# Editing a minibinder against a Chitinophaga DUF5655 protein

The target is a DUF5655 domain-containing protein from an unclassified Chitinophaga, and the sequence used may be just one domain of it.

Target sequence: MTTMNYIAENPQIAHFFAGKSEITKGLFNHFAAQFEKFGPLSFVSTKTMVAITAGDADSRRIAWVTQLGKNFVHVVFPFPELYPDNLCFVKMGQVPGSQQFNHHFRMYHNEDVNEEVKKYMQLAYTTIR

Starting binder, a three-helix minibinder of 63 residues: DAEDERIVRAIRAGEPVPEATFPELLRAFRRMFRKAREEGGLSEADEEQFLQRFEEYVRRRQQ

A model of the two together, with the target as the first chain:
């Protein structure tokens, strides 16, 4: 399926995309399609953001869509350790009082999901608890 | 800026940009980051931290 619409297939997150551009919706759909290549995903609505799980809705949350901009999507990977040798994360930092290290990916084009990002998608799927 | 976006994507993909010097690459990343800061969620401190990591990243690859 070359035209997956994860927003239409997941009505529980649809309200986050109300009023968002077709560019931003397309970026989310592409991100989700690439991420799903590493295993089943679910998309969970929280109060303010979309959580992505590695499996069904109750499975571990391996990424967070924290901002849907005019022409970008912002995603956080909550890795259990810092991975400083990269160019794909615009921001990285430890959550105070925890062993959670948030790695921030800001996506403007489908091509931003490159081999480096895919490595971290796979790592998220296999290591984030 | 489309030229900055093209340079940044090429460098992130490991592709050569033979027409650009390291200072030109650094300026392209800084301009792109500055635009991202205008969109919110990123600070001046985040920009400086990123640019320091970029310099280290390039240093490791260039010997």
């Amino acid at each position: 399926m070359t035209t997956m619409n994860y927003i239409a297939e997941n009505p529980q997150i649809a309200h986050f995309f109300a009023g968002k551009s077709e560019i931003t919706k397309g970026l989310f759909n592409h991100f989700a399609a690439q991420f799903e290549k590493f295993g089943p995903l679910s998309f969970v609505s929280t109060k303010t953001m979309v959580a992505i799980t590695a499996g069904d809705a109750d499975s571990r949350r391996i990424a967070w869509v924290t901002q849907l901009g005019k022409n970008f999507v912002h995603v956080v990977f909550p890795f259990p350790e810092l991975y400083p040798d990269n160019l794909c994360f615009v921001k990285m930092g430890q959550v105070p009082g925890s062993q959670q290290f948030n790695h921030h990916f800001r996506m403007y084009h489908n091509e931003d999901v490159n081999e480096e990002v895919k490595k971290y998608m796979q790592l998220a799927y296999t290591t984030i608890r | 800026d489309a030229e900055d976006e093209r340079i940044v994507r090429a460098i992130r993909a490991g592709e050569p940009v033979p027409e650009a010097t390291f200072p030109e690459l650094l300026r392209a990343f800084r301009r792109m980051f500055r635009k991202a800061r205008e969109e919110g969620g990123l600070s001046e401190a985040d920009e400086e931290q990123f640019l320091q990591r970029f310099e280290e990243y390039v240093r490791r690859r260039q010997q």

The site spans a target loop and strand from Pro84 to Met92, with neighbours including Arg106 and Tyr108. All structures and binding outcomes here are computed, not measured. Each trial edits the best binder so far, called the parent.

## Trial 1

Problem: M32Y replaces Met32 in helix 2, which has no steady target contact. Is the variant predicted to bind worse than the parent?

Solution: No, better. Tyr32 packs on target Val90 and Tyr108, its broad ring probably covering surface that flexible methionine leaves open. Binder Arg12 also gains a backbone hydrogen bond to target Asn114. M32Y is kept.

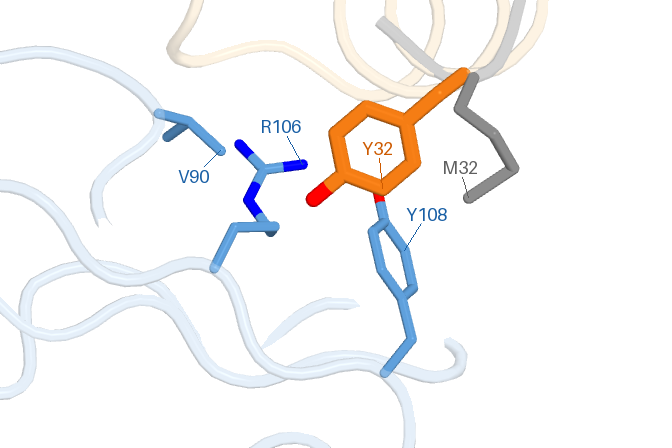
M32Y with the old side chain in gray, the new in orange, and target Val90, Arg106 and Tyr108 in blue. Dashes in these pictures mark polar contacts in a single prediction; the discussion ignores those that don't recur across predictions.

## Trial 2

Problem: E39R and R53Q come together. Glu39 in helix 2 salt-bridges target Arg106, hydrogen-bonds to Gln67 and Tyr108, and packs on Phe72 and Tyr108. Arg53 in helix 3 hydrogen-bonds to the target backbone at Asn86 and Phe89 and packs on Met92. Is predicted binding diminished?

Solution: Yes, greatly, and the variant cannot be placed reliably on the target. Arg39 may repel target Arg106, and Gln53 may fall short of the backbone, but their effects cannot be separated. The parent stays.

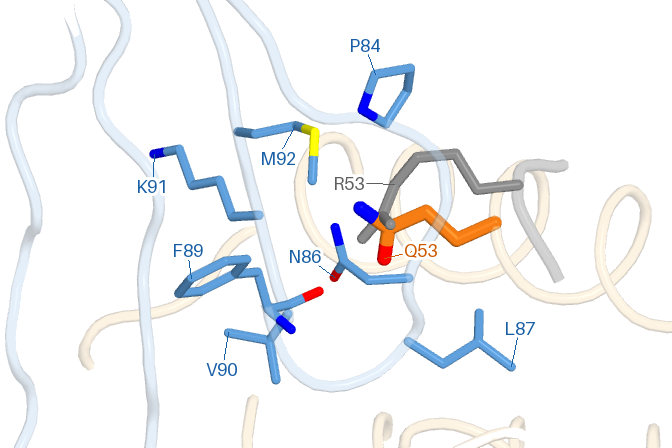
R53Q, laid onto the parent's pose, near target Asn86, Phe89 and Met92.

## Trial 3

Problem: F33G replaces Phe33 in helix 2, which rests on target Val90. D46E lengthens Asp46 in helix 3, which packs and salt-bridges with target Lys91. After both, how well is the binder expected to bind?

Solution: Probably far less well. Glu46 retains the Lys91 contacts, but Gly33 has no steady partner, and binder Phe50 and Tyr57 lose packing on the target loop. Glycine removes bulk and destabilizes helices, making it the likelier culprit, though neither edit is tested alone. Both are dropped.

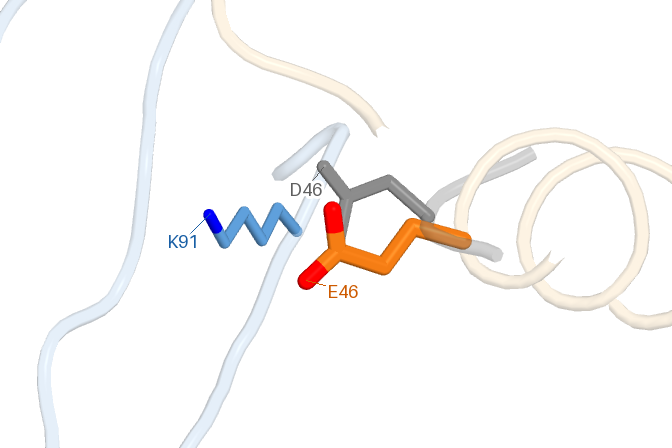
D46E beside target Lys91.

## Trial 4

Problem: A13F enlarges Ala13 in helix 1, which touches target Asn114. L42Q replaces the loop residue Leu42, which packs on target Val90 and Lys91. Would they improve predicted binding?

Solution: Probably not; it looks worse. Phe13 reaches target Cys88, Phe105, Asp112, Asn114 and Val117, while Gln42 keeps only Val90. Binder Arg12 loses its hydrogen bond to target Asn114, though binder Arg9 gains a salt bridge to Asp112. Either crowding at 13 or polarity at 42 could be responsible. Neither edit is kept.

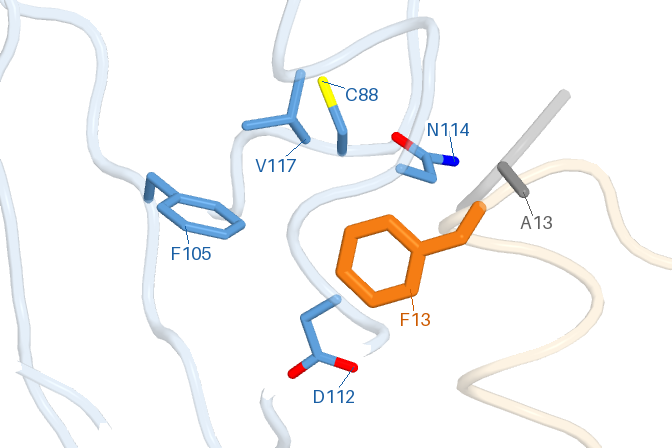
A13F among target Cys88, Phe105, Asp112, Asn114 and Val117.

## Trial 5

Problem: L25K replaces Leu25 in helix 2, which has no lasting target contact. Should this count as a predicted gain of binding?

Solution: Yes, it gains. Lys25 has no steady partner either, so the contacts do not explain the improvement. L25K joins the parent.

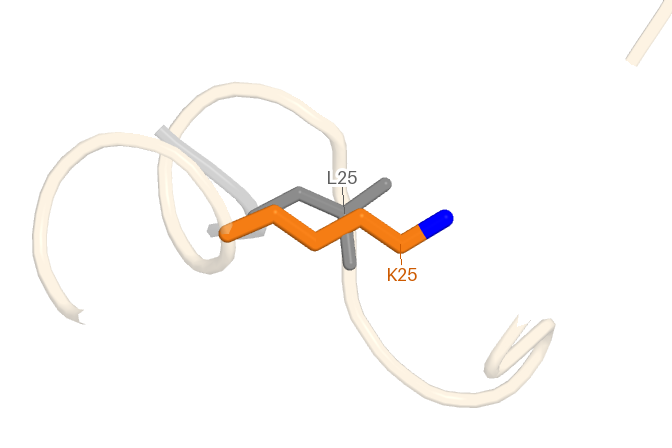
L25K, with no target residue close enough to draw.

## Trial 6

Problem: E19D shortens Glu19, a loop residue with no steady target contact. Label the predicted effect on binding as gain, loss or neutral.

Solution: Neutral. Asp19 keeps the charge and also stays off the target, so presumably little changes. The parent stays.

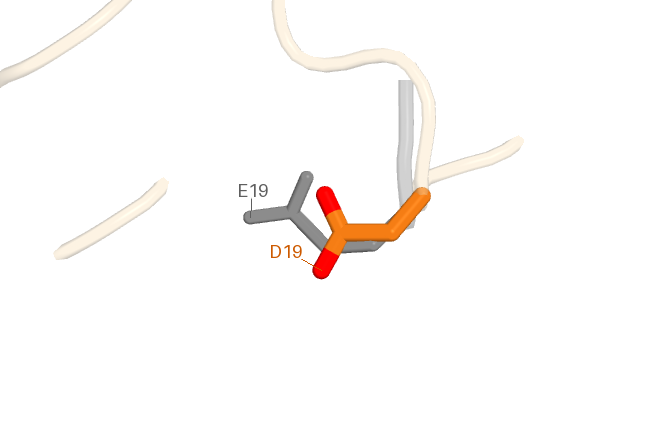
E19D, with no target residue nearby.

## Trial 7

Problem: K35R replaces Lys35 in helix 2, which packs on target Tyr108. Is the variant predicted to bind worse than the parent?

Solution: No, they are comparable. Arg35 keeps that packing and adds a hydrogen bond to target Asn71, which may be worth little in competition with water. The edit is dropped.

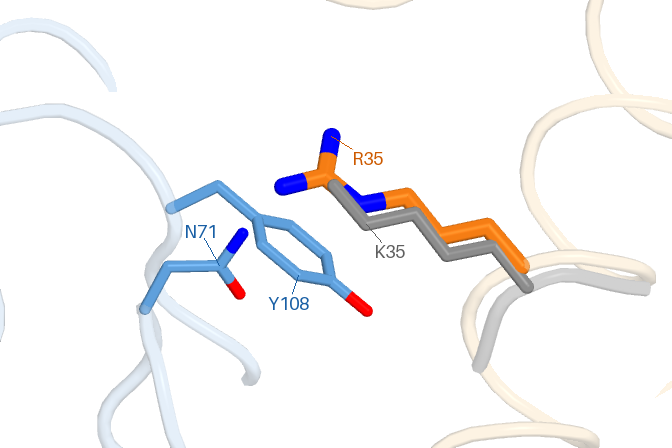
K35R beside target Asn71 and Tyr108.

## Trial 8

Problem: D46Q replaces Asp46, the helix 3 partner of target Lys91. Is predicted binding diminished?

Solution: Yes, sharply, and no trustworthy bound arrangement emerges. Neutral glutamine cannot form the salt bridge, which suggests that this charge pair helps locate the binder. Asp46 stays.

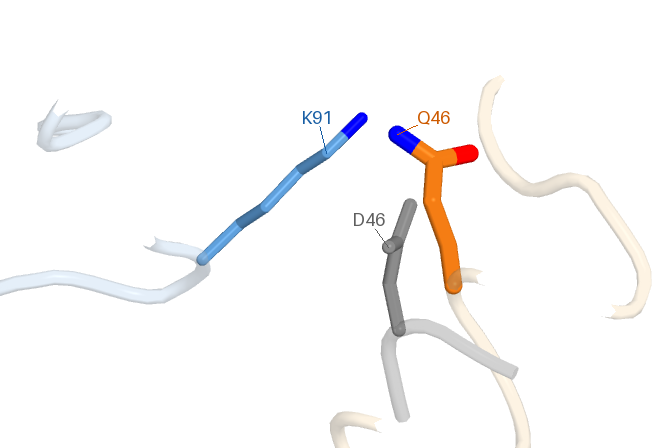
D46Q, laid onto the parent's pose, beside target Lys91.

## Trial 9

Problem: R53W replaces Arg53 in helix 3, which bonds to the target backbone at Asn86 and Phe89 and lies against Met92. How well is the binder expected to bind afterwards?

Solution: Probably less well. Trp53 packs on target Asp85 and keeps the Asn86 bond, but loses Phe89 and Met92. Binder Arg12 also loses its salt bridge to target Asp112. A rigid ring likely cannot bridge backbone oxygens as arginine does. Arg53 stays.

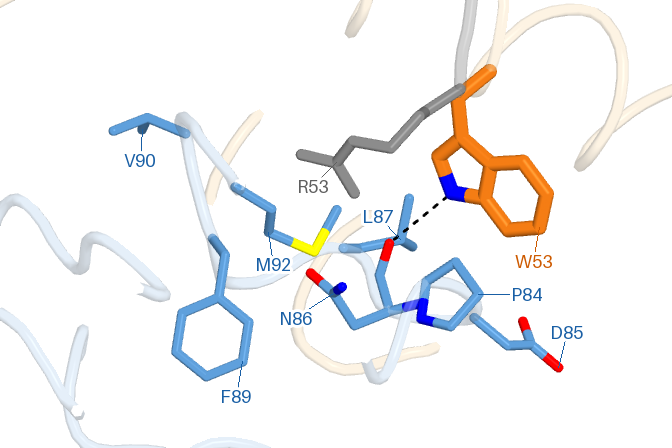
R53W near target Asp85, Asn86, Phe89 and Met92.

## Trial 10

Problem: R31N replaces Arg31 in helix 2, which has no steady target partner. Would it improve predicted binding?

Solution: Probably not; it looks unchanged. Asn31 is likewise uninvolved, which may explain the tolerance, and binder Arg60 gains packing on target Asp85 to no evident benefit. The parent stays.

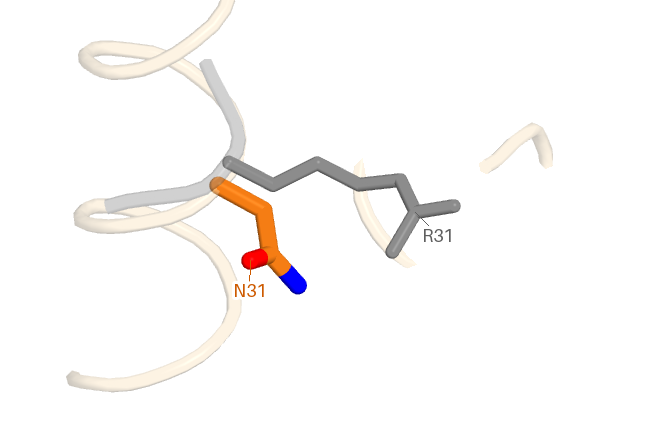
R31N, with no target residue close enough to draw.

## Trial 11

Problem: R60A trims Arg60 in helix 3, which salt-bridges target Asp85. Should this count as a predicted gain of binding?

Solution: No, it is neutral. Ala60 loses the contact, but binder Arg61 also pairs with target Asp85 and probably suffices. Binder Arg53 adds a bond to the target backbone at Pro84. The edit is not kept.

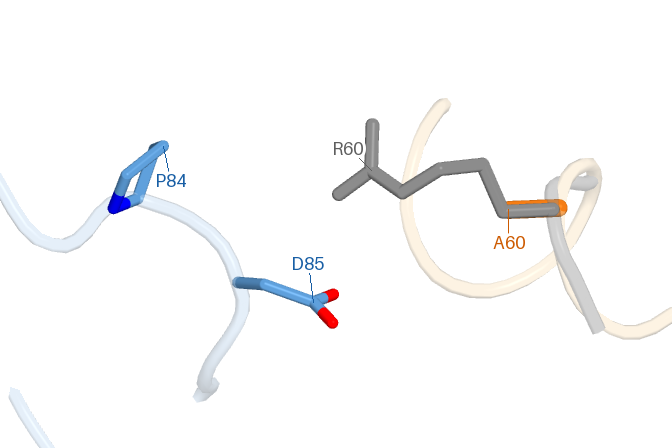
R60A near target Pro84 and Asp85.

## Trial 12

Problem: Y32M restores methionine in helix 2, where Tyr32 packs on target Val90 and Tyr108. Label the predicted effect as gain, loss or neutral.

Solution: Loss. Met32 holds neither contact, and binder Arg12 and Ala13 lose contacts too. This mirrors trial 1, supporting the inference that the ring's packing matters. Tyr32 stays.

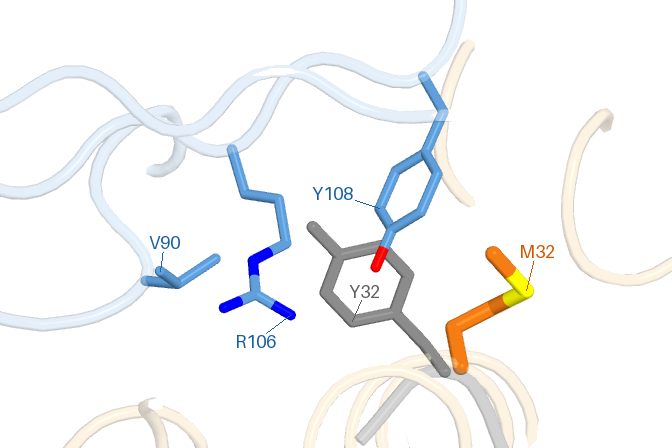
Y32M near target Val90, Arg106 and Tyr108.

## Trial 13

Problem: I11L replaces Ile11 in helix 1, which packs on target Leu87. E15K reverses the charge of the loop residue Glu15, which has no steady target contact. Is the variant predicted to bind worse than the parent?

Solution: No, better. Leu11 only grazes target Leu87, and Lys15 has no steady partner. Binder Phe50, Arg53 and Arg60 gain contacts with target Phe89, Pro84 and Asp85, respectively, while binder Lys35 leaves target Tyr108. Helix 3 may be seating better, but neither edit can be credited alone. Both are kept.

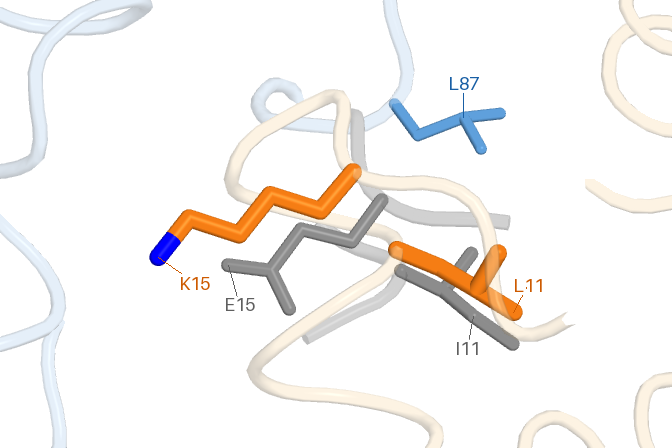
I11L and E15K, with target Leu87.

## Trial 14

Problem: A13M lengthens Ala13 in helix 1, which rests against target Asn114. Is predicted binding diminished?

Solution: Yes, diminished. Met13 scarcely meets Asn114, and binder Arg12 loses its hydrogen bond to the target backbone at Cys88. The extra bulk probably disturbs this close approach. Ala13 stays.

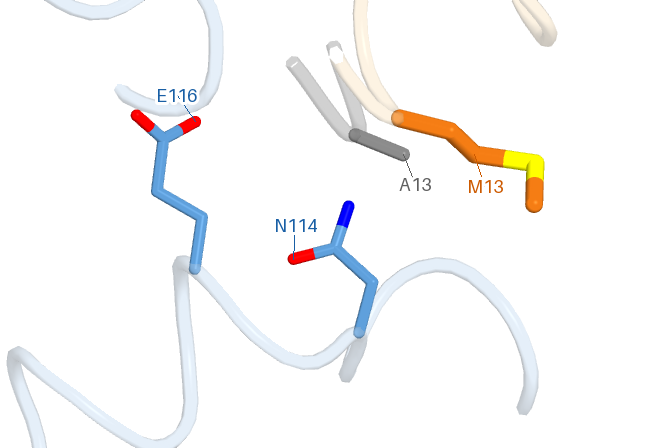
A13M near target Asn114 and Glu116.

## Trial 15

Problem: A13L puts a branched side chain in place of Ala13, again beside target Asn114. How well is the binder expected to bind afterwards?

Solution: Probably less well. Leu13 packs on target Glu111 instead, and binder Arg9 salt-bridges that residue. However, binder Arg12 loses target Cys88, and binder Phe50 loses target Phe89. As with methionine, size seems to be the problem. The edit is dropped.

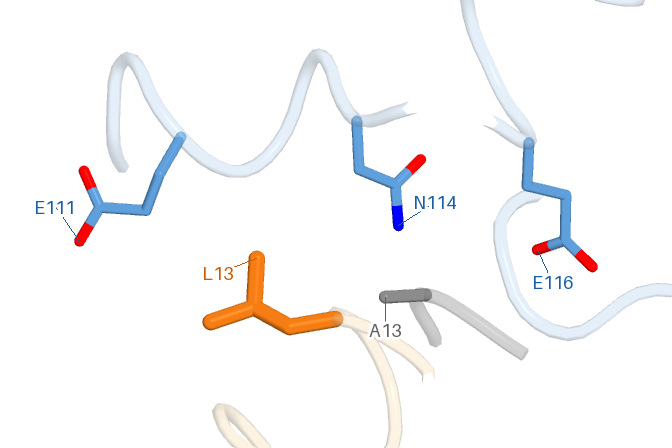
A13L near target Glu111, Asn114 and Glu116.

## Trial 16

Problem: D46W replaces Asp46 in helix 3, which packs and salt-bridges with target Lys91. Would it improve predicted binding?

Solution: Probably not; it looks worse. Trp46 packs on target Lys91 and Met92 without the salt bridge, and binder Glu39 loses its hold on target Phe72 and Arg106. The ring's packing may partly offset the missing charge, since the loss is smaller than with glutamine. Asp46 stays.

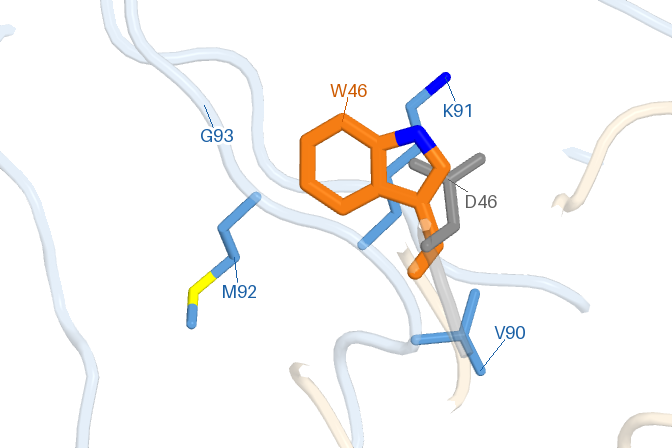
D46W near target Lys91 and Met92.

## Trial 17

Problem: L42V shortens the loop residue Leu42, which packs on target His74, Val90, Lys91 and Arg106. Should this count as a predicted gain of binding?

Solution: No, it is neutral. Val42 only brushes His74, Val90 and Arg106. Binder Gly41 gains a backbone hydrogen bond to target Lys91, and binder Lys35 returns to target Tyr108, perhaps compensating. The parent stays.

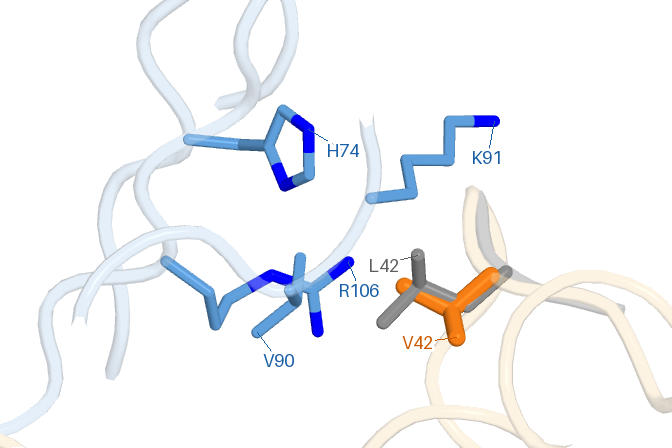
L42V among target His74, Val90, Lys91 and Arg106.

## The overall best design

The best design comes from trial 13 and carries I11L, E15K, L25K and M32Y. It is predicted to bind far better than the starting binder, with a confidently modelled interface.

Final sequence: DAEDERIVRALRAGKPVPEATFPEKLRAFRRYFRKAREEGGLSEADEEQFLQRFEEYVRRRQQ

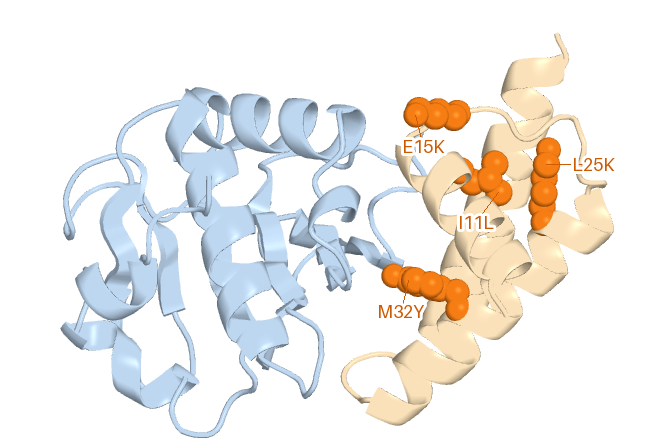
The final complex, with the target pale blue, the binder pale orange and the side chains changed from the start as orange spheres.

## What this target wants

The predictions favor an aromatic cover over target Leu87, Phe89 and Val90, supplied by binder Phe29, Tyr32, Phe33, Phe50, Phe54 and Tyr57. Of these, Tyr32 has the most direct support.

Around that patch, they favor an acid at binder position 46 for target Lys91 and arginine at 53 for the target's loop backbone. Binder Glu39 pairs with target Arg106, and binder Arg12 with target Asp112, though neither is edited alone. Binder position 13 does best small, while 42 accepts leucine or valine. Lys25 and the Leu11 and Lys15 pair are favored without a clear direct contact, and positions 19, 31, 35 and 60 tolerate the changes tried.

The predictions argue against bulk at 13, loss of the charge at 46 and tryptophan at 53. Less certainly, because they come in paired edits, they also argue against glycine at 33, arginine at 39 and glutamine at 42 or 53.